# Fitting an antibody Fv to ribosomal protein uS17

The site on small ribosomal subunit protein uS17 from Synechococcus sp. posed a problem of mixed chemistry. Its strands and loops set valine, alanine and methionine among arginines and acidic residues, so a binder had to cover nonpolar surface without stranding the neighboring charges away from water or a polar partner.

Target sequence: MAVKERVGTVVSDKMEKTVVVAVENRFPHPIYKKTVSRTTRYKVHDEDNRCQVGDRVRITETRPLSRSKRWAVAEIMTTKSGS

Starting Fv: VH: EVQLQESGPSLVKPSQTLSLTCSVTGDSITSGYWSWIRKFPGNKLEYMGYIFVFDFTYYHPSLKSRISITRDTSKNQYYLQLNSVTTEDTATYYCARNSGEYWGQGTSVTVSS VL: DIVLTQSPATLSVTPGDSVSLSCRASQSVSYLFHWYQQKSHESPRLLIKYAKQLVSGIPSRFSGSGSGTDFTLSINSVETEDFGMYFCQQTFELPYTFGGGTKLEIK

Computed backbone of the complex, before any changes:
Amino acid sequence: MAVKERVGTVVSDKMEKTVVVAVENRFPHPIYKKTVSRTTRYKVHDEDNRCQVGDRVRITETRPLSRSKRWAVAEIMTTKSGS
Amino acid sequence: EVQLQESGPSLVKPSQTLSLTCSVTGDSITSGYWSWIRKFPGNKLEYMGYIFVFDFTYYHPSLKSRISITRDTSKNQYYLQLNSVTTEDTATYYCARNSGEYWGQGTSVTVSS
Amino acid sequence: DIVLTQSPATLSVTPGDSVSLSCRASQSVSYLFHWYQQKSHESPRLLIKYAKQLVSGIPSRFSGSGSGTDFTLSINSVETEDFGMYFCQQTFELPYTFGGGTKLEIK
């Protein structure tokens, strides 16, 4: 099975062992040629409760851990203030 | 401080299984991913794979048929098993936190008759 | 697989010189790119993470620049302890890959 990874920013850390990570995808509009973006929010497992809002994180797809949680934190890339 | 230490045999015969242990101190292996990386003679580095939360794994496609990475969280150790080795598997083997944040000292493994 | 090409293969310098080591990726790796040092008889040591972030404990004479496909490691005023191998790595796409290395040697 191909491993899916994403990079995003922690936008919520209020749940035990769970954070919300916002992942932005940017692409040129095919007609207007201007860059547009789409943000997807993922519920992400944070086993050690280490993530803080503002952290940049790598997340990896897992088996479904709950109805809405199928990702886990693989790496904290930068801490809060460094975005 | 996170420290990693490889252990295992330095000589393995062709067609046998190479088994290595990484002992980790200073952090728990329950979160993040924990890697095996090898360096061939001639300074070529190859990322072999990792073990991740809930025992999910990634393996380099060229190794997928013969590699296994496992862990024992109660001992804070993770393991490499590489089956059916050949002389081309002769390398220094490293365990590493994430993709290379911290490395073990490395263990030299020779595959020879 | 993403190929990382390091140049030059060997760089001979005198302590006190400033140098730049190049790594070029076969496709964009964004900023998910890292530099390592490996001295004789030692394990690799992470110097620069995410293209430009100096790792805690690494001397400030090391710096990284670049994004996308072209990356540079700079060492201002090389010290005798800096001689050894330098490797680049991308972590943008699995399998993660390393460059072939640049040997920094005296003279």
């Amino acid at each position: 099975m191909a491993v899916k990874e994403r990079v995003g920013t922690v936008v919520s850390d209020k749940m035990e062992k769970t954070v919300v990570v916002a992942v932005e995808n940017r692409f040129p509009h095919p007609i207007y040629k201007k860059t547009v973006s789409r943000t997807t929010r993922y519920k992400v497992h944070d086993e050690d409760n280490r993530c803080q809002v503002g952290d940049r994180v790598r997340i990896t797809e897992t088996r479904p851990l709950s109805r809405s949680k199928r990702w886990a934190v693989a790496e904290i890339m930068t801490t809060k203030s460094g975005s | 401080e996170v420290q990693l230490q490889e252990s295992g045999p330095s000589l393995v015969k062709p067609s046998q299984t190479l088994s290595l242990t990484c002992s980790v101190t200073g952090d728990s292996i329950t979160s993040g991913y924990w890697s095996w990386i090898r360096k061939f003679p001639g300074n070529k580095l190859e990322y072999m794979g990792y073990i991740f939360v809930f025992d999910f794994t990634y393996y380099h496609p060229s190794l997928k048929s013969r590699i296994s990475i496992t862990r024992d969280t109660s001992k804070n150790q993770y393991y490499l098993q590489l089956n059916s080795v050949t002389t081309e598997d002769t390398a220094t083997y490293y365990c590493a936190r994430n993709s290379g944040e911290y490395w073990g000292q490395g263990t030299s493994v020779t595959v020879s008759s | 697989d993403i190929v990382l090409t390091q140049s030059p293969a060997t760089l001979s310098v005198t302590p006190g010189d400033s140098v730049s080591l190049s790594c070029r990726a076969s496709q964009s790796v964004s900023y998910l790119f890292h530099w390592y040092q490996q001295k004789s008889h030692e394990s690799p040591r992470l110097l620069i993470k995410y293209a430009k972030q100096l790792v805690s404990g690494i001397p400030s004479r090391f710096s990284g620049s670049g994004s996308g496909t072209d990356f540079t490691l700079s060492i201002n005023s090389v010290e005798t302890e800096d001689f050894g191998m330098y490797f680049c790595q991308q972590t943008f796409e699995l399998p993660y890959t390393f460059g072939g290395g640049t040997k920094l040697e005296i003279k």

All structures and binding outcomes here were computed, not measured. Residues are numbered sequentially along each chain, without an antibody numbering scheme.

## Trial 1

With heavy-chain F56->Q / light-chain Y31->V, the binder was expected to bind more tightly than the starting design. The phenylalanine had rested against target T62 and R63; glutamine kept T62 and hydrogen-bonded to the target E61 backbone. Valine gave up the tyrosine's hydrogen bond to target R56 and its packing against M77. The new bond may have outweighed those losses, though the mutations were not separated. Both were carried forward.

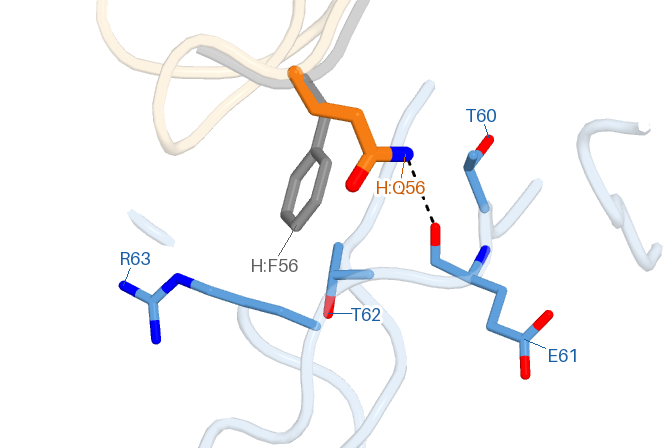
Heavy-chain F56->Q, with the old side chain in gray, the new one in orange, and target T60, E61, T62 and R63 in blue. Dashes in these pictures mark polar contacts in a single prediction; the text counts only contacts that most of the models share.

## Trial 2

With heavy-chain T30->R / light-chain Y96->N, the modelled association seemed to deteriorate. The threonine had only grazed target E47 and D48, while the tyrosine had hydrogen-bonded to target E5. The variant could not be placed reliably, so its contacts were unknown, but asparagine may have been too short to reach E5. Neither mutation was kept.

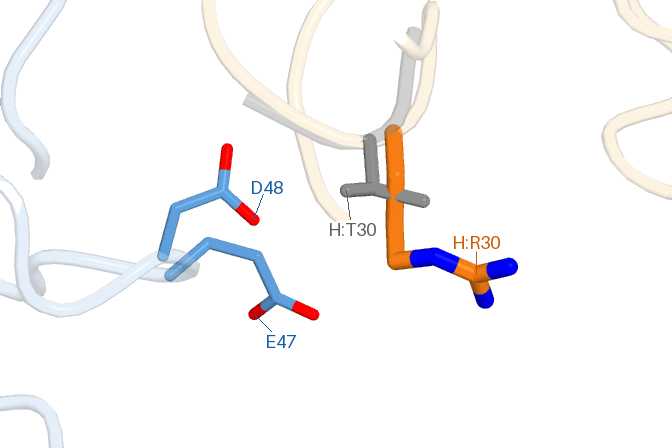
Heavy-chain T30->R beside target E47 and D48.

## Trial 3

Heavy-chain S28->W / heavy-chain Y50->L, placed in the best design so far, shifted predicted binding very unfavorably. The serine had made no lasting contact, and the tyrosine had brushed target V3, E5 and T60. Such light contacts did not explain so large a loss, and no dependable bound structure emerged. The pair was dropped.

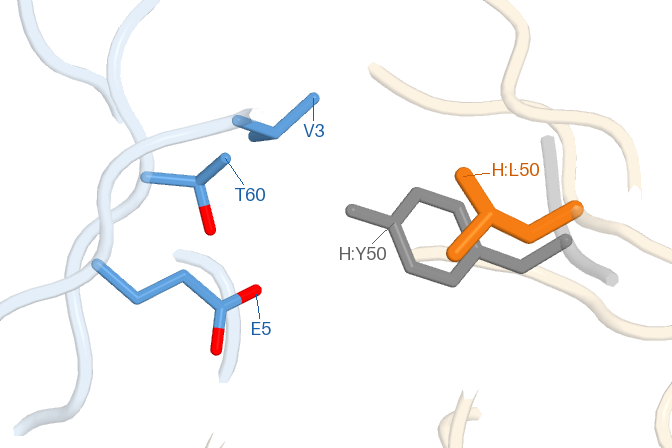
Heavy-chain Y50->L with target V3, E5 and T60.

## Trial 4

Introducing heavy-chain Y33->F / light-chain Y96->H decreased the predicted affinity. Lacking the hydroxyl, phenylalanine lost the hydrogen bond to target E75, although it kept A74 and added packing against T60. Histidine preserved the bond to target E5. The binder also shifted, and heavy-chain F52 came away from target T60 and V73. New contacts, including a bond from heavy-chain N98 to target R58, apparently did not compensate, and both mutations were discarded.

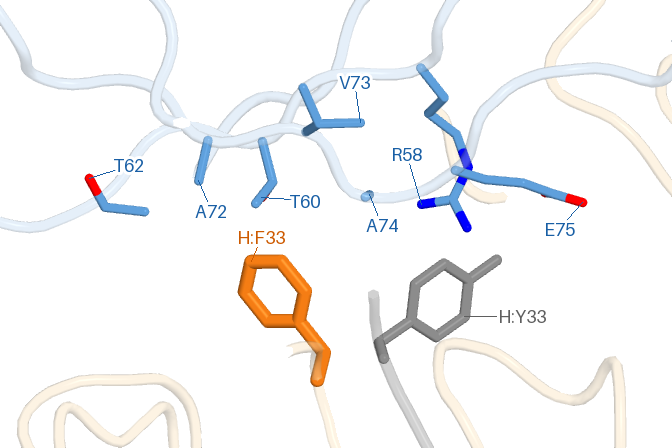
Heavy-chain Y33->F among target residues including T60, A74 and E75.

## Trial 5

If heavy-chain S31->K / light-chain K49->V was made, the binder was predicted to bind far worse. The serine had lain against target E47 and hydrogen-bonded to D48; the framework lysine had skimmed target M77. A lysine near acidic residues looked complementary, but its length may have been unsuited to a close hydrogen-bonding position. Without a trustworthy model of the complex, that remained a guess. Neither mutation was retained.

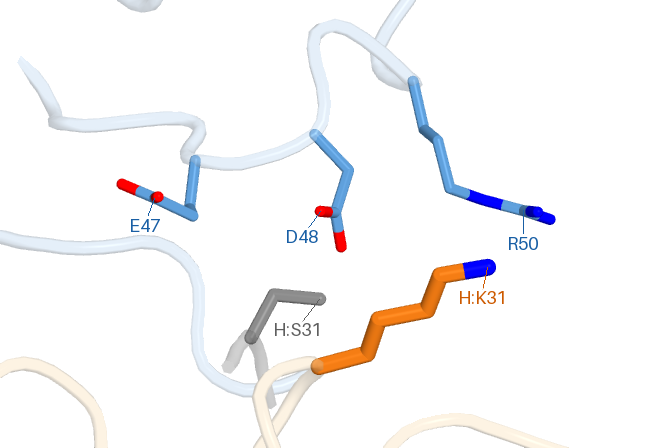
Heavy-chain S31->K near target E47, D48 and R50.

## Trial 6

With light-chain L32->F / light-chain L94->A, the binder was expected to bind about as tightly. Phenylalanine turned glancing contacts with target V7, R58 and M77 into packing, whereas the short alanine lost the leucine's contact with target V3. The paired result could not show what either mutation was worth alone, and the best design so far stayed unchanged.

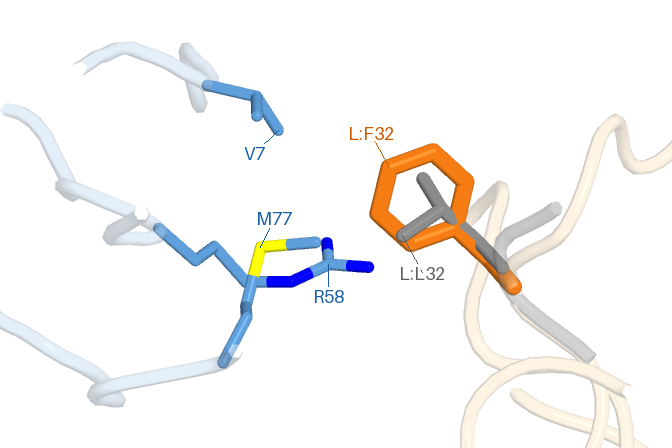
Light-chain L32->F with target V7, R58 and M77.

## Trial 7

With heavy-chain F52->I / light-chain Q53->L, the computed association seemed to hold. The phenylalanine had spanned target T60, T62, A72, V73 and A74, of which isoleucine kept only T60. Leucine could not replace the glutamine's hydrogen bond to target T78. New bonds elsewhere may have compensated: one joined the backbones of heavy-chain Y33 and target A74, and another linked heavy-chain Y50 to target E5. The pair was not adopted.

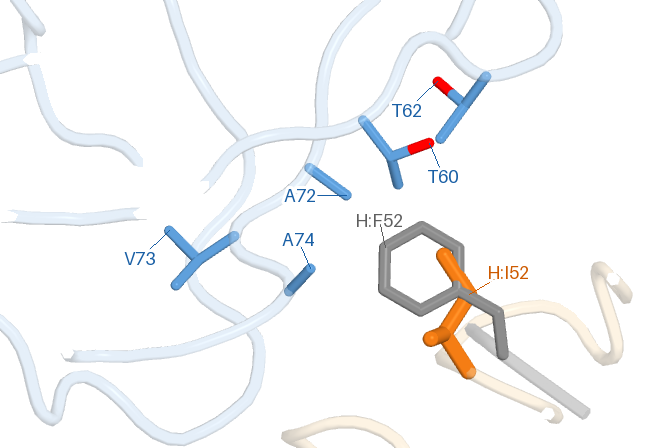
Heavy-chain F52->I with target T60, T62, A72, V73 and A74.

## Trial 8

Heavy-chain Y58->I / heavy-chain R97->D, placed in the best design so far, shifted predicted binding sharply for the worse. The tyrosine had covered target V3, and the arginine had sat close to the likewise positive target R50. Reversing that charge might have eased repulsion, but no credible binding geometry was found. Lost packing or a disturbed CDR-H3 base could have been responsible. Both mutations were dropped.

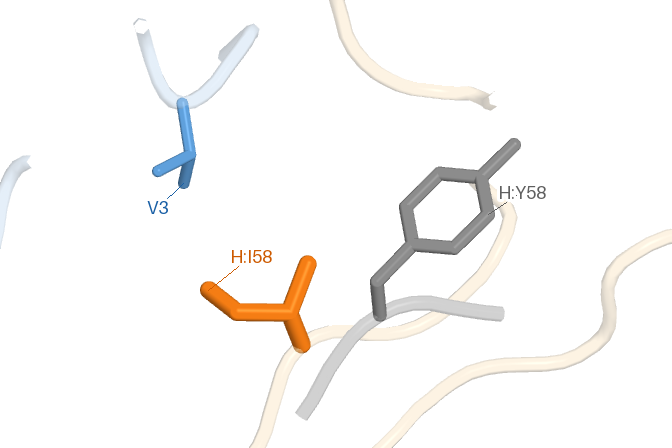
Heavy-chain Y58->I beside target V3.

## Trial 9

Introducing heavy-chain G32->M increased the predicted affinity. Glycine had scarcely reached target V73 and A74, while methionine settled against R50, V73, A74, E75 and I76. Its flexible, nonpolar side chain probably filled vacant space along the strand. Nearby, heavy-chain S28 and S31 gained hydrogen bonds to target R50, and heavy-chain Y33 gained one to target E5. Made alone, this mutation could take the credit, and it was carried forward.

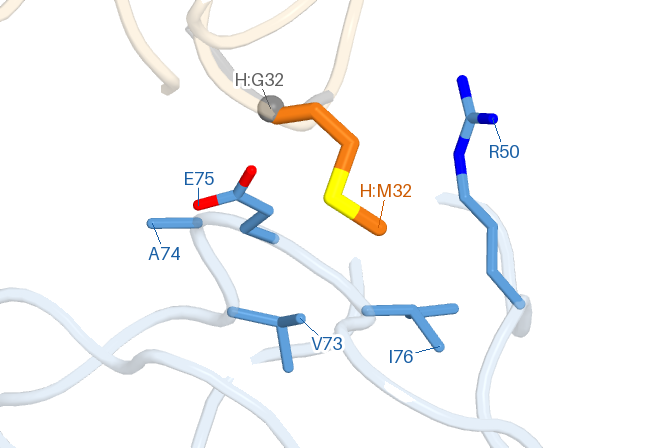
Heavy-chain G32->M with target R50, V73, A74, E75 and I76.

## Trial 10

If heavy-chain R97->L / light-chain L32->I was made, the binder was predicted to bind much worse. Leucine removed the positive charge near target R50 but found no contact of its own, and isoleucine loosened the packing against target M77. Heavy-chain S28, T30 and M32 lost contacts with target R50, D48 and V73, respectively, suggesting that the arginine might have supported CDR-H1 despite its charge. The pair was discarded.

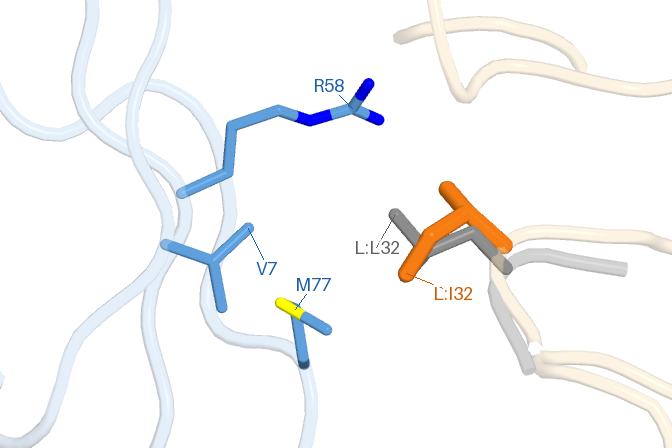
Light-chain L32->I near target V7, R58 and M77.

## Trial 11

With light-chain V31->Y / light-chain T91->N, the binder was expected to bind more tightly. Where valine had made no steady contact, the restored tyrosine again hydrogen-bonded to target R56 and lay against M77. Asparagine kept the threonine's backbone and side-chain bonds to target R58, while light-chain Q53 lost its bond to target T78. The contacts pointed toward the tyrosine, but its contribution was not isolated. Both mutations entered the best design so far.

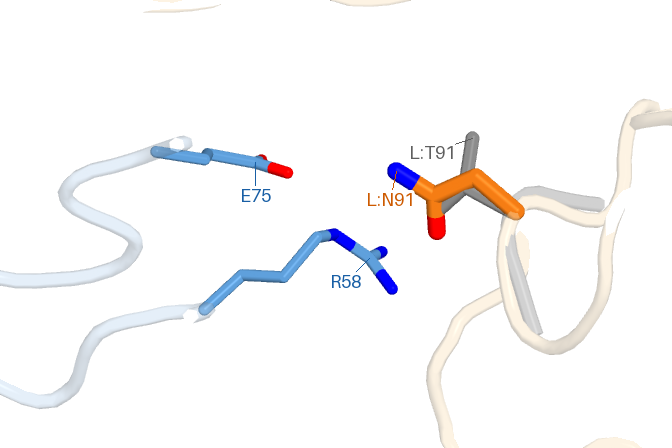
Light-chain T91->N with target R58 and E75.

## Trial 12

With heavy-chain W34->R / light-chain F92->W, the modelled association seemed to hold. Arginine replaced a residue without steady target contact and brought a like charge near target R50. The new light-chain tryptophan, like the phenylalanine, only grazed target E5 and R58. Heavy-chain M32 and Y33 lost some interactions, so the contacts did not readily explain this tolerance. Neither mutation was kept.

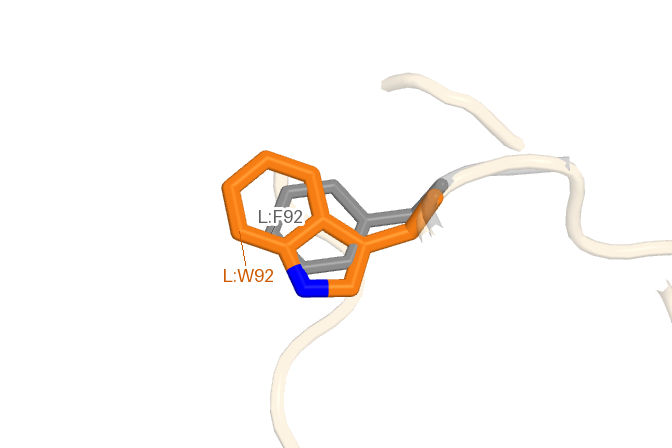
Light-chain F92->W, with no target residue close enough to draw.

## Trial 13

Heavy-chain F54->I / light-chain Y50->K, placed in the best design so far, shifted computed binding very unfavorably. Isoleucine kept target L65 but exchanged the ring's contact with H45 for packing and a backbone hydrogen bond at R63. Lysine bonded to the target M77 backbone, losing the tyrosine's bond to E75 and its packing against M77. The new bonds apparently could not replace one or both aromatic side chains, and the pair was dropped.

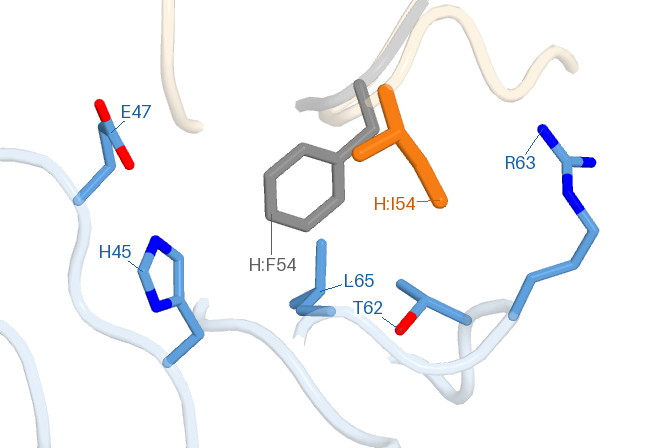
Heavy-chain F54->I among target residues including H45, R63 and L65.

## Trial 14

Introducing light-chain L32->F alone decreased the predicted affinity. The ring again pressed against target V7, R58 and M77, which leucine had only brushed. However, heavy-chain Y33 lost its hydrogen bonds to target E5 and T60 and its packing against R58. Added bulk on one chain seemed to disturb more valuable contacts on the other, and leucine was retained.

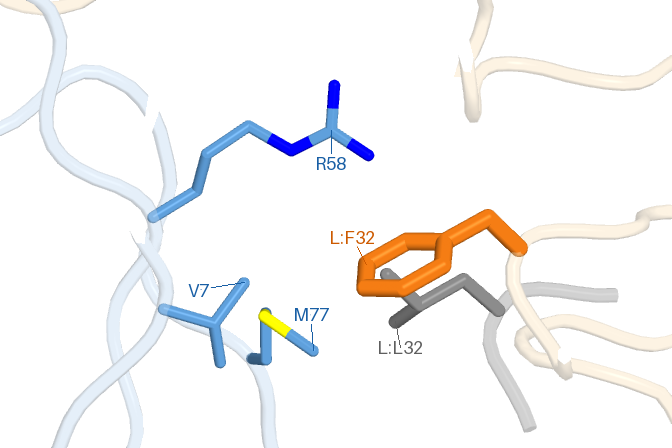
Light-chain L32->F beside target V7, R58 and M77.

## Trial 15

If heavy-chain E101->G was made, the binder was predicted to bind about equally well. Neither glutamate nor glycine engaged the target steadily, so this CDR-H3 side chain probably contributed little. The mutation was not adopted.

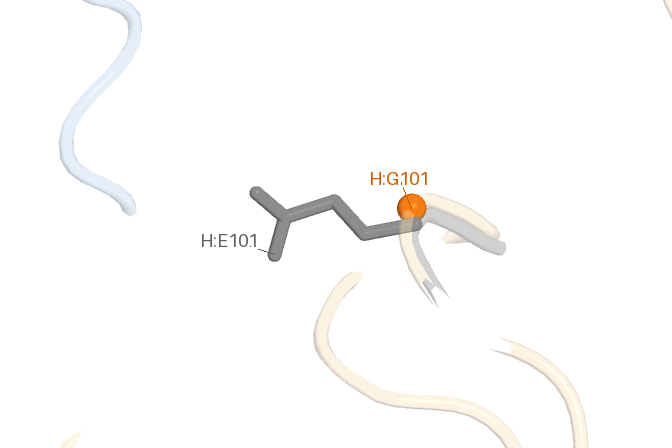
Heavy-chain E101->G, with no target residue near enough to show.

## Trial 16

With heavy-chain S31->G / light-chain L32->T, the binder was expected to bind far less tightly. The serine had hydrogen-bonded to target D48 and R50, whereas glycine offered only a backbone bond to D48. Threonine still skimmed target R58 and M77 but no longer reached V7. The missing serine hydroxyl, a looser CDR-H1 or reduced nonpolar cover could each have contributed. Both mutations were discarded.

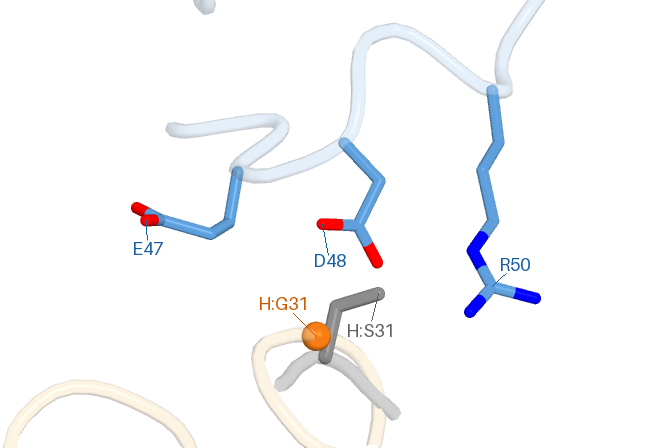
Heavy-chain S31->G with target E47, D48 and R50.

## Trial 17

With heavy-chain E101->G / light-chain E93->Q, the predicted association seemed to hold. Neither position had a lasting target contact before or after, suggesting that these negative charges mattered little to binding. The best design so far was unchanged.

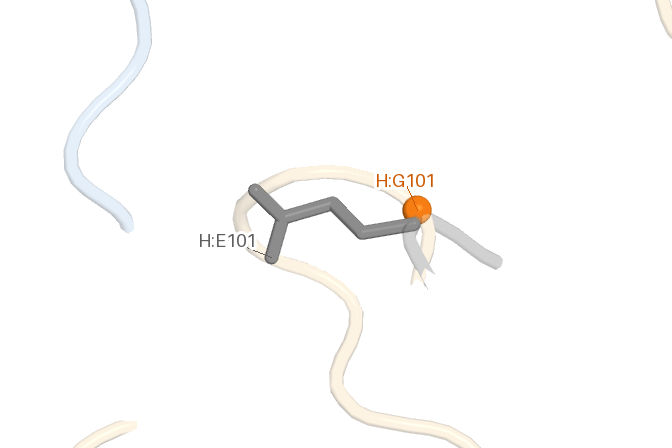
Heavy-chain E101->G, with no target residue within drawing range.

## Trial 18

Light-chain L54->S, placed in the best design so far, left predicted binding about where it was. Neither leucine nor serine made steady contact with the target, which probably explained why the change in size and polarity was tolerated. It was not kept.

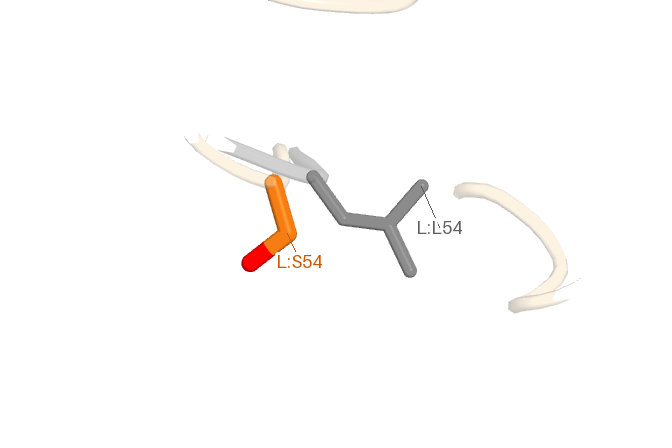
Light-chain L54->S, with no target residue close enough to appear.

## The resulting design

The overall best came from trial 11 and was predicted to bind far better than the start, with moderate confidence in its modelled interface. It carried heavy-chain G32->M / heavy-chain F56->Q / light-chain T91->N, light-chain Y31 having been removed and then restored.

Final Fv: VH: EVQLQESGPSLVKPSQTLSLTCSVTGDSITSMYWSWIRKFPGNKLEYMGYIFVFDQTYYHPSLKSRISITRDTSKNQYYLQLNSVTTEDTATYYCARNSGEYWGQGTSVTVSS VL: DIVLTQSPATLSVTPGDSVSLSCRASQSVSYLFHWYQQKSHESPRLLIKYAKQLVSGIPSRFSGSGSGTDFTLSINSVETEDFGMYFCQQNFELPYTFGGGTKLEIK

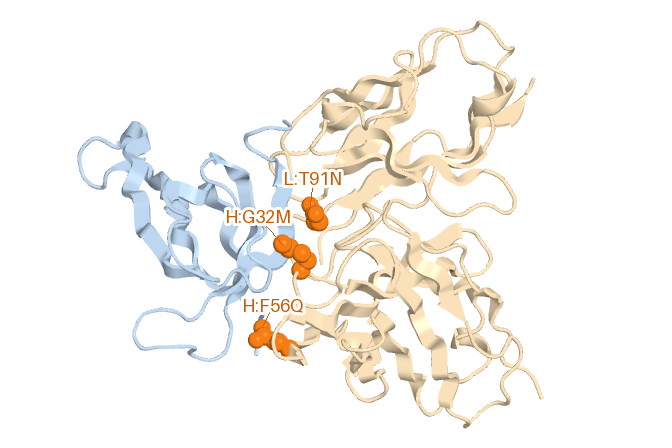
The final complex, with the target in pale blue, the binder in pale orange and the side chains that differ from the start as orange spheres.

## What this target wanted from a binder

The predictions favored nonpolar cover over target A72 to I76, surrounded by hydrogen bonds. A flexible methionine at heavy-chain 32 gave the only gain traced to a single mutation. Heavy-chain Y33 combined packing with bonds to target E5, T60 and A74, and heavy-chain F52 covered the same strand, although isoleucine was tolerated there in a pair. At the target's D48 and R50 loop, the favored design used small hydroxyl side chains at heavy-chain 30 and 31 and a salt bridge from heavy-chain D27.

Around this center, it placed aromatic heavy-chain F54 against target H45 and L65, and light-chain Y31 and Y50 against target M77, with bonds to R56 and E75. Polar partners completed the interface: heavy-chain Q56 for the target E61 backbone, light-chain N91 for target R58 and light-chain Y96 for target E5.

The predictions disfavored phenylalanine alone at light-chain 32, despite its extra packing. On the weaker evidence of paired mutations, they also argued against replacing heavy-chain S31, Y33, Y50, F54 or Y58, light-chain Y50 or Y96, or even heavy-chain R97, whose charge looked unsuited to its place beside target R50. Overall, they favored added packing that preserved the surrounding hydrogen bonds.